Student: Which surface of the target does this minibinder cover? The target is a helix-turn-helix domain-containing protein.

Target sequence: MTAITNVGDFVVALPPRDIWLTDEQAATFLSYSLVHFKSHVICLGDFPAPRYIMANSKGRRWNLESISKWLRNRPETTKKVVGRPRKI

Starting binder: MSERERREFYKREFRRLIRRLRREIRERGYSPFFAELLRIIEEIVNKYDFSEKQLKTLIEIAELILERVLQ

Backbone model:
Amino acid sequence: MTAITNVGDFVVALPPRDIWLTDEQAATFLSYSLVHFKSHVICLGDFPAPRYIMANSKGRRWNLESISKWLRNRPETTKKVVGRPRKI
Amino acid sequence: MSERERREFYKREFRRLIRRLRREIRERGYSPFFAELLRIIEEIVNKYDFSEKQLKTLIEIAELILERVLQ
Repeated sequence: MTAITNVGDFVVALPPRDIWLTDEQAATFLSYSLVHFKSHVICLGDFPAPRYIMANSKGRRWNLESISKWLRNRPETTKKVVGRPRKI
Repeated sequence: MSERERREFYKREFRRLIRRLRREIRERGYSPFFAELLRIIEEIVNKYDFSEKQLKTLIEIAELILERVLQ
């Protein structure tokens, strides 16, 4: 086991009862662009740590419950996905 | 089919999936966690004009949630 990453751990398997998102899925769920998510959001000190099922960013997974709690506990409004809200 | 038409197609498909997910959560003993996730997803789709790719991503997320609801 390689335990040298500071932002997340390698795992044999993800806990099966949780929902695990890729970078793109997490960014979309949080209403951020993928670029903003990868370059800024995941570097925030209060952002939940990921898990790795492979030794690269393609194996990086984010716990849906953890990031939704982070979103709800944010002290202030954060940058939104580009574009204006629309009502149908 | 234009980009706008494809986006509208996926919006309709997403709304259909969300209706099913809401029904399944209610019928299976209602979970505050799953209900909150559904609320978040509905809120962001109603607030933002997502691209076709982003809508397909939201559908993927909703399907993952549905899998957990259905076991």

Tutor: The binder's second and third helices cover a hydrophobic patch formed by target Ile19, Leu21, Phe29 and Leu64, bordered by polar residues. Every structure and outcome here is computed rather than measured.

Student: The first step puts glycine in place of Ile40 and histidine in place of Ile44. Both isoleucines, in helix 2, touch target Phe29, and Ile40 also meets target Arg72. Does the variant retain less affinity than the start, our reference?

Tutor: Yes, far less is predicted, and no reliable pose emerges. Stripping hydrophobic cover from Phe29 probably hurts, and glycine may loosen the helix.

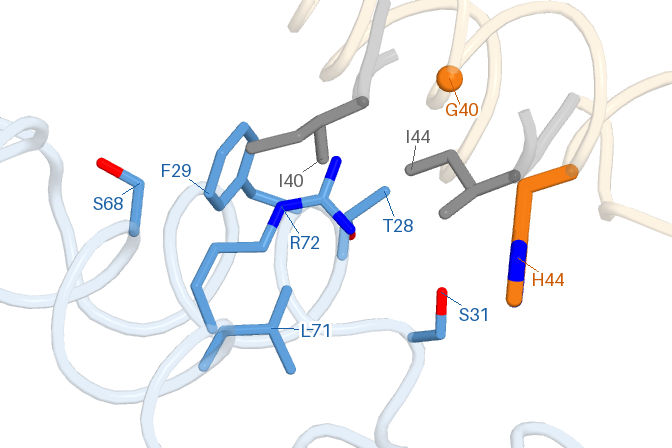
Gly40 and His44 near target Phe29 and Arg72, with old side chains gray, new ones orange and target residues blue. Each close-up shows one of several predicted models, with close polar atoms joined by dashes; a bond that most other predictions lack is treated as absent in the text.

Student: What's the verdict on asparagine in place of Phe33 and alanine in place of Leu37? The originals, in helix 2, rest against target Glu65 and Leu64 respectively.

Tutor: Favorable: stronger predicted binding, so this becomes the reference. Asn33 only grazes Glu65, while Ala37 meets target Phe29 and Leu64, and binder Ile40 reaches target Leu71. Smaller side chains may let the helix settle closer.

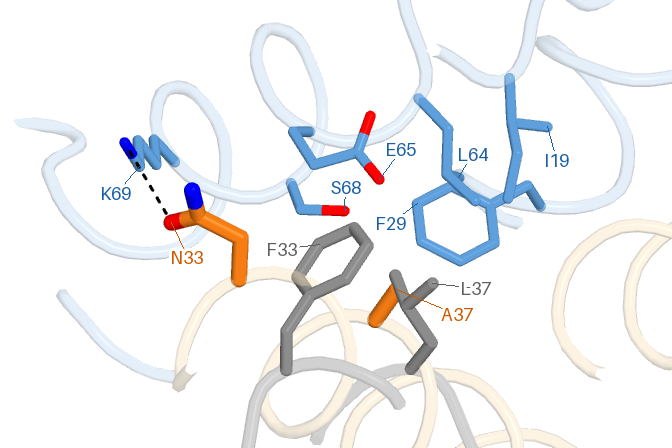
Ala37 and Asn33 near target Phe29, Leu64 and Glu65.

Student: Asn33 grazes target Glu65, while Arg68, in helix 3, hydrogen-bonds to the backbone of target Pro16, Arg17 and Asp18. Say whether phenylalanine in place of Asn33 with tyrosine in place of Arg68 raises binding.

Tutor: It doesn't; predicted binding drops sharply. Phe33 touches target Leu64 and Glu65. Tyr68 lies against the target loop without those hydrogen bonds, a plausible cost here.

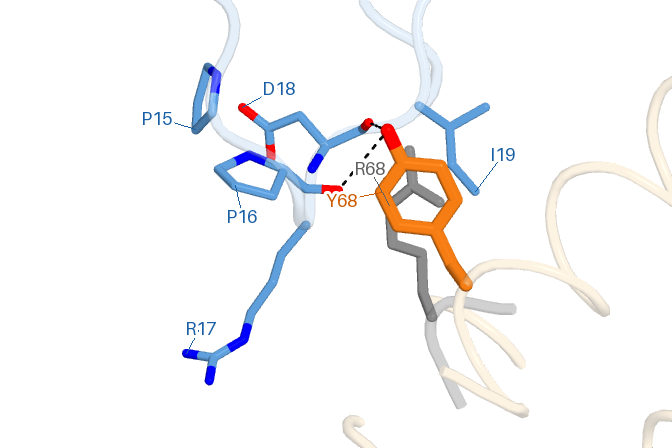
Tyr68 beside the target loop from Pro15 to Ile19.

Student: Next come leucine in place of both Ile40 and Ile61, valine in place of Tyr48 and aspartate in place of Phe50. Ile40 touches target Phe29, and Ile61 target Leu21 and Gln25. In the binder's loop, Tyr48 meets target Ser31 and the target's tail, while Phe50 brushes target Thr28. What's the outcome?

Tutor: A large predicted reduction, with no dependable pose. Leucine's different branching may fit poorly, but four simultaneous replacements obscure the cause.

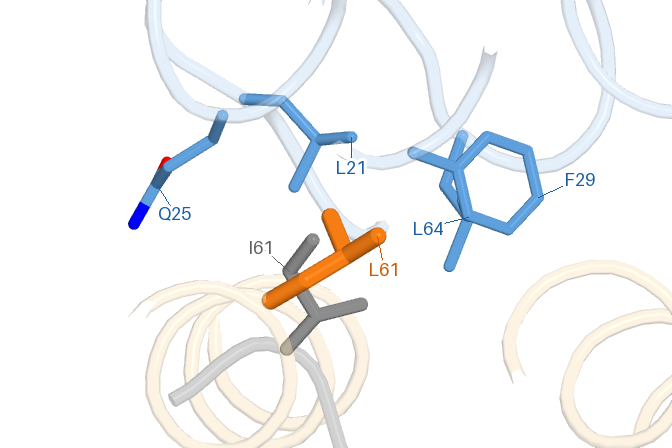
Leu61 near target Leu21, Gln25, Phe29 and Leu64.

Student: What's the likely effect of phenylalanine in place of Asn33, beside target Glu65, and arginine in place of Ile44, which rests on target Phe29?

Tutor: Likely a loss in binding. Arg44 hydrogen-bonds to target Leu30 and Ser31, and Phe33 reaches target Arg72, but binder Glu36 loses its salt bridge to that arginine. That loss may outweigh the gains.

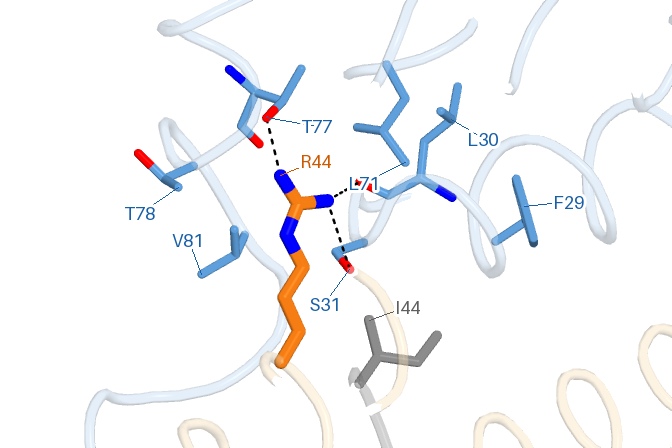
Arg44 near target Phe29, Leu30 and Ser31.

Student: Take tryptophan in place of Tyr48, which meets target Ser31 and the tail, and tyrosine in place of Glu60, which hydrogen-bonds to target Gln25. Is the effect positive, negative or null?

Tutor: Strongly negative, as modelled, and the binder's placement becomes uncertain. Extra bulk or losing the Gln25 bond could be responsible.

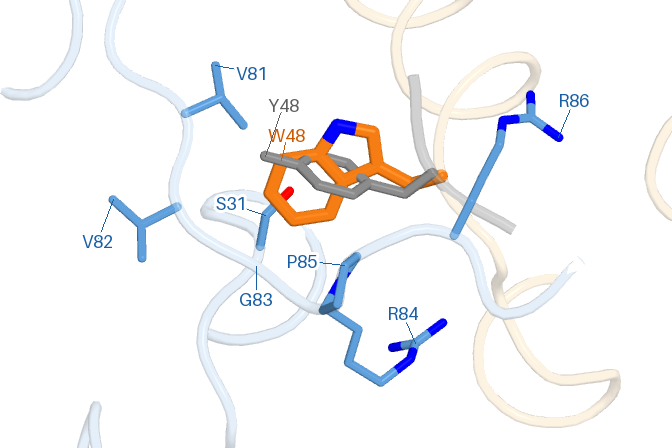
Trp48 near target Ser31 and Val81 through Arg86.

Student: Ile41 and Ile44 both touch target Phe29. With leucine in place of Ile41 and arginine in place of Ile44, does the binder retain less affinity?

Tutor: No, it is predicted to hold more, and becomes the reference. Leu41 keeps the Phe29 contact, while Arg44 hydrogen-bonds to target Ser31 and the backbone of Phe29 and Leu30. Arginine plausibly suits the exposed carbonyls at this target helix's end, but it also appears in an earlier loss, so its companions seem to matter.

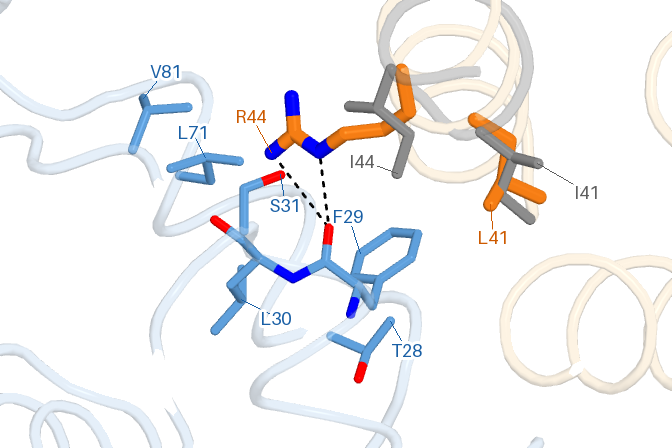
Arg44 and Leu41 near target Phe29, Leu30 and Ser31.

Student: What's the verdict on aspartate in place of binder Ser31, a loop residue without a steady partner, and phenylalanine in place of Asn33, beside target Glu65?

Tutor: Indifferent: no real predicted change, so the reference stays. Asp31 forms a salt bridge with target Arg17, and Phe33 meets target Arg17, Leu64 and Glu65. Binder Phe34 and Ala37 lose hydrophobic contacts, perhaps cancelling the benefit.

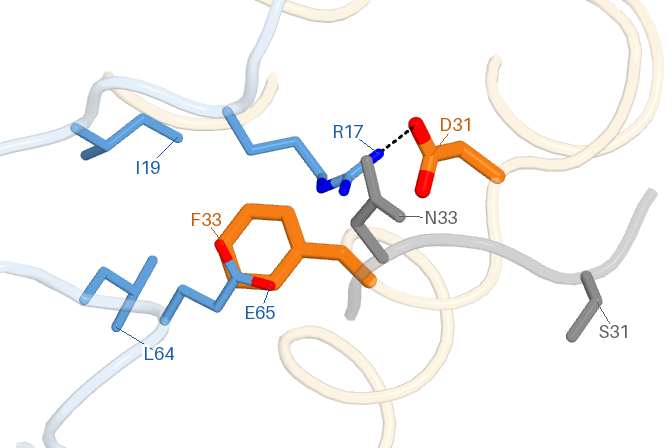
Phe33 and Asp31 near target Arg17, Leu64 and Glu65.

Student: On this reference, say whether phenylalanine in place of Asn33 with tyrosine in place of Arg68 raises binding. Asn33 still grazes target Glu65, and Arg68 bonds to the backbone of target Pro16 and Asp18.

Tutor: It doesn't; it lowers predicted binding. Phe33 meets target Leu64, which binder Ala37 leaves. Tyr68 bonds to the backbone of target Arg17, possibly too little compensation for arginine's bonds.

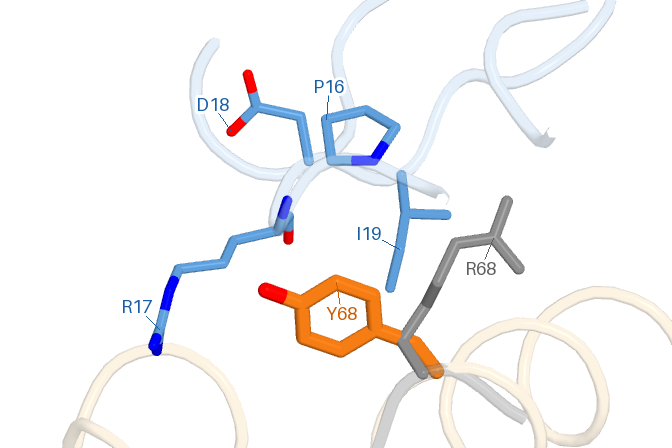
Tyr68 beside target Pro16, Arg17, Asp18 and Ile19.

Student: Now take phenylalanine in place of Asn33, leucine in place of Ala37, isoleucine in place of Leu41 and tyrosine in place of Arg44. The outgoing residues line helix 2, facing target Glu65, Leu64, Phe29 and Ser31 respectively. What's the outcome?

Tutor: A steep reduction in predicted binding, without a trustworthy pose. Three replacements restore starting residues, which casts suspicion on Tyr44, whose rigid ring may not fit.

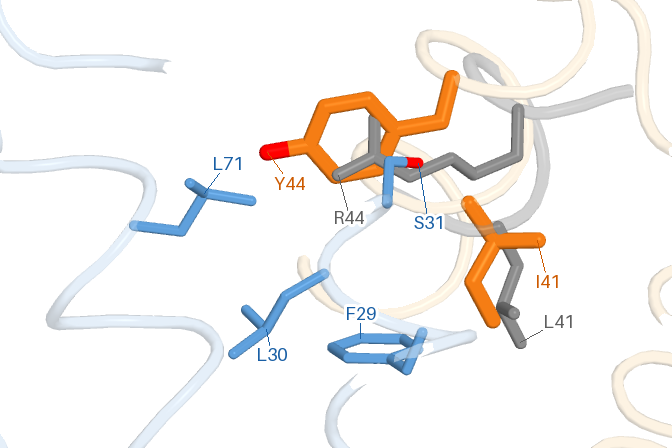
Tyr44 and Ile41 near target Phe29, Leu30 and Ser31.

Student: Binder Phe34 and Leu64 both touch target Ile19. What's the likely effect of tyrosine in place of Phe34 and phenylalanine in place of that Leu64?

Tutor: Likely no real change. Both keep the Ile19 contact, Tyr34 bonds to the backbone of target Arg17, and Phe64 reaches target Leu21. The added contacts don't explain the flat result.

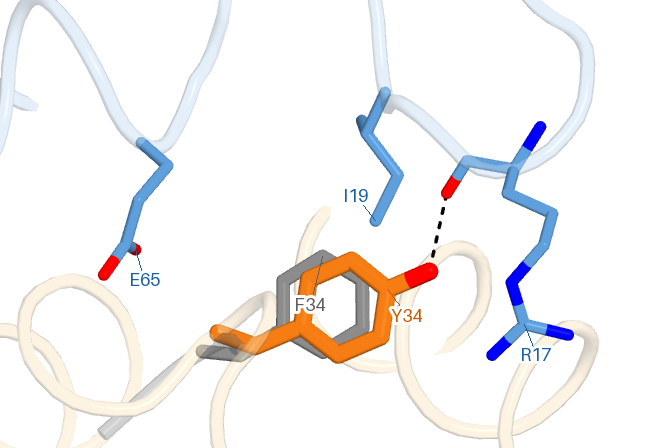
Tyr34 near target Arg17, Ile19 and Glu65.

Student: Consider leucine in place of Ala37, proline in place of Arg44, threonine in place of Val45 and lysine in place of Arg68. Ala37 touches target Phe29 and Leu64, both arginines bond to target backbone, and Val45 skims target Arg86. Positive, negative or null?

Tutor: Null, as predicted. Leu37 touches target Leu64, Lys68 keeps a bond to target Pro16, Pro44 brushes target Ser31, and Thr45 has no lasting partner. Proline usually disrupts helices, and the contacts leave this tolerance unexplained.

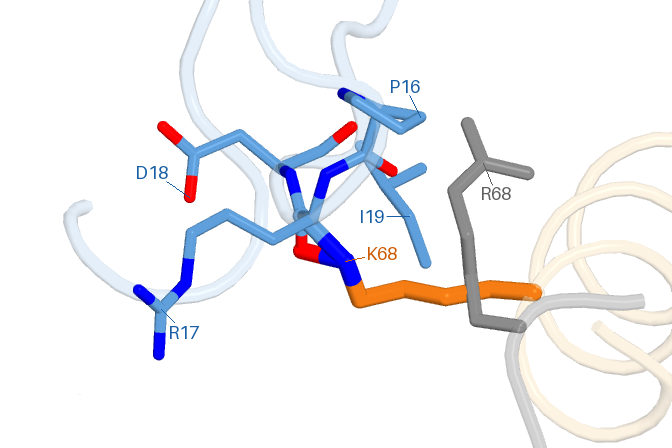
Lys68 beside target Pro16 through Ile19.

Student: Next are aspartate in place of binder Ser31, phenylalanine in place of Asn33, arginine in place of Phe50 and tyrosine in place of Arg68. The serine has no steady partner, Asn33 and Phe50 graze target Glu65 and Ser31 respectively, and Arg68 bonds to target Pro16 and Asp18. Does this variant retain less affinity?

Tutor: No, it holds more in the prediction, and all four carry forward. Asp31 pairs with target Arg17, Phe33 and Tyr68 both lie against target Arg17 and Ile19, and Arg50 hydrogen-bonds to target Ser31. Since Asp31 with Phe33 is neutral, the gain seems to need Arg50, Tyr68 or both.

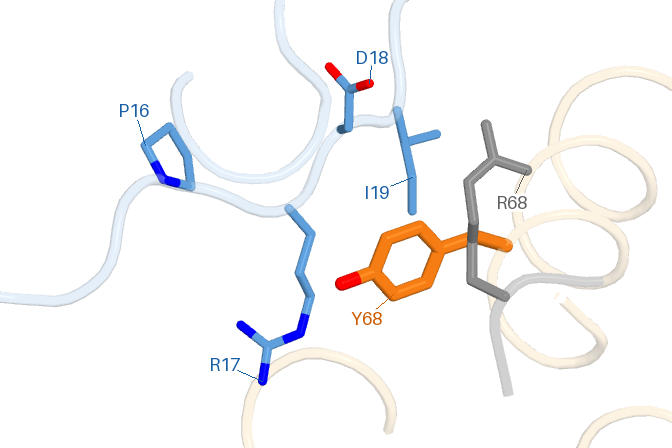
Tyr68 near target Pro16, Arg17, Asp18 and Ile19.

Student: What's the verdict on leucine in place of Arg44, which bonds to target Phe29's backbone, and tryptophan in place of Ile61, which sits against target Leu21, Gln25 and Phe29?

Tutor: Unfavorable: much weaker predicted binding, with no settled pose. Tryptophan is probably too large for that site, though Leu44 may contribute.

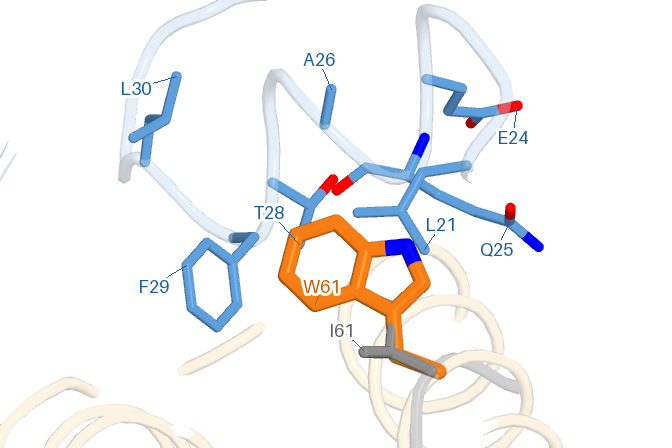
Trp61 near target Leu21, Gln25 and Phe29.

Student: Asp31 pairs with target Arg17, and Leu58 rests on target Thr28. Say whether glutamate in place of Asp31 with proline in place of Leu58 raises binding.

Tutor: It doesn't; computed binding falls steeply, leaving no credible pose. Glutamate keeps the charge, so proline distorting helix 3 is the likelier cause.

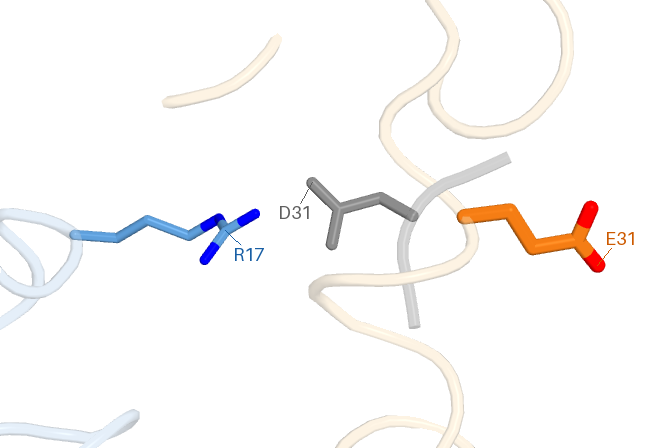
Glu31 near target Arg17.

Student: What's the outcome of isoleucine in place of Arg44, which contacts target Phe29 and Ser31, and asparagine in place of Glu63, which has no steady target contact?

Tutor: No meaningful predicted shift, so the reference stands. Ile44 rests on Phe29, Asn63 stays unengaged, and binder Arg50 loses its hydrogen bond. Hydrophobic packing may substitute for the polar contacts.

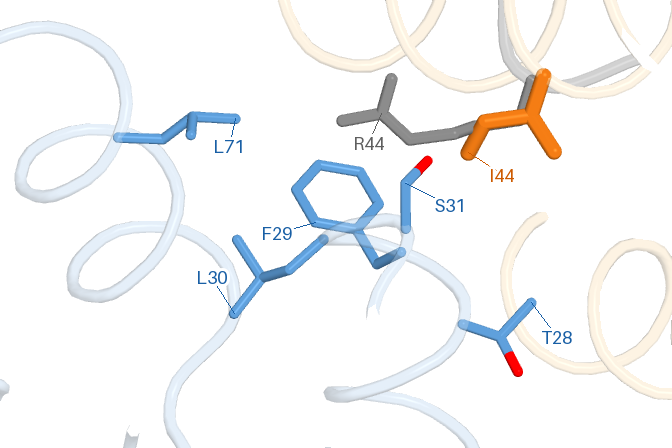
Ile44 near target Phe29, Leu30 and Ser31.

Student: What's the likely effect of tyrosine in place of Glu36, salt-bridged to target Arg72, and phenylalanine in place of Leu41, against target Phe29?

Tutor: Likely a loss in binding. Tyr36 touches target Ser68 and Arg72, and Phe41 stays on Phe29. The missing charge pair or crowding by the larger ring could explain it.

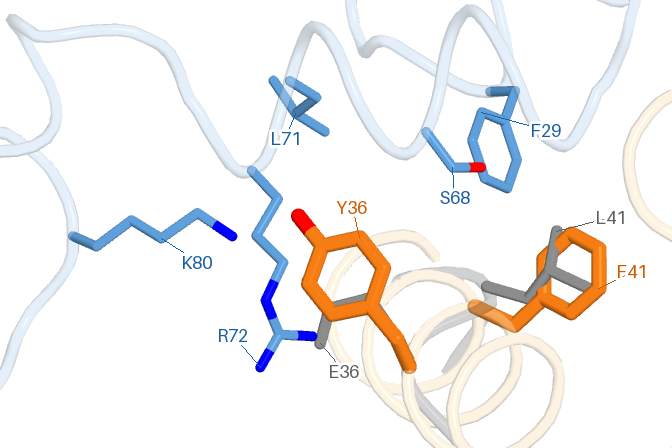
Tyr36 and Phe41 near target Phe29, Ser68 and Arg72.

Student: Take asparagine in place of Asp31, the partner of target Arg17, and leucine in place of Ile61, against target Leu21, Gln25 and Phe29. Is the effect positive, negative or null?

Tutor: Strongly negative in the prediction, with no convincing pose. Both replacements preserve size, which suggests that charge at binder position 31, branching at 61, or both matter.

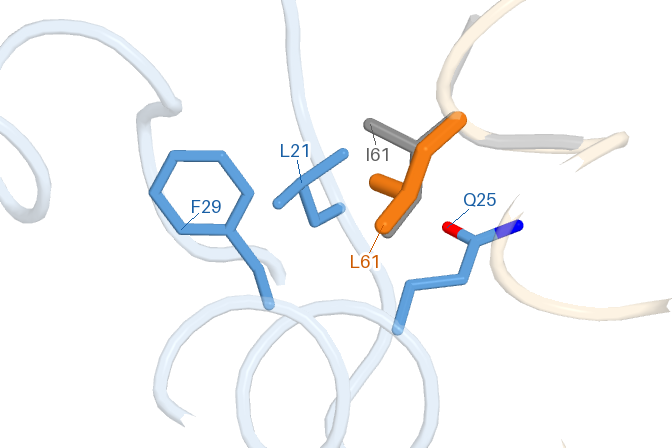
Leu61 near target Leu21, Gln25 and Phe29.

Student: Which design comes out best overall?

Tutor: The one carrying Asp31, Ala37, Leu41, Arg44, Arg50 and Tyr68, with Phe33 restored. It is predicted to bind far better than the start, with a confidently modelled interface.

Final sequence: MSERERREFYKREFRRLIRRLRREIRERGYDPFFAEALRILEERVNKYDRSEKQLKTLIEIAELILEYVLQ

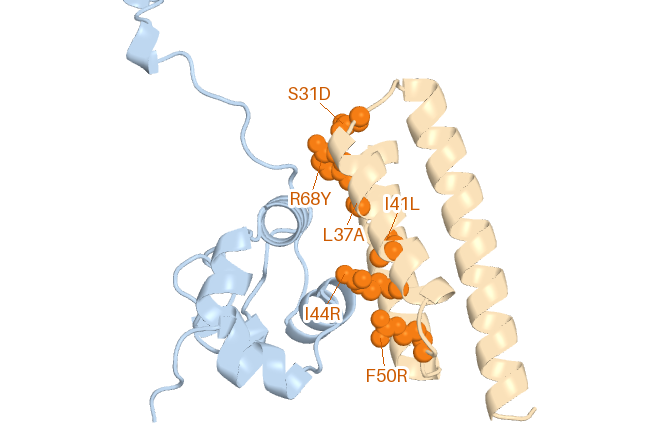
The final complex, with the target pale blue, the binder pale orange and side chains that differ from the start as orange spheres.

Student: So what does this target want from a binder?

Tutor: The predictions favor an aliphatic center: binder Ile40, Leu41 and Ile61 around target Phe29, Leu58 on target Thr28, and Ile65 on target Leu64. At the rim they favor complementary polar partners, with binder Asp31, Glu36, Arg50, Lys53 and Glu60 facing target Arg17, Arg72, Ser31, Glu24 and Gln25 respectively.

Binder Phe33 and Tyr68 cover the target loop around Ile19, though that aromatic pair comes out ahead only alongside Asp31 and Arg50. Binder position 44 accepts either arginine's hydrogen bonding or isoleucine's packing.

The predictions disfavor reshaping binder Ile61, glycine at 40, proline at 58, rings such as tyrosine at 44, and removing the negative charges at 31, 36 or 60. Each warning comes from replacements made together, so the blame on any single one remains an inference.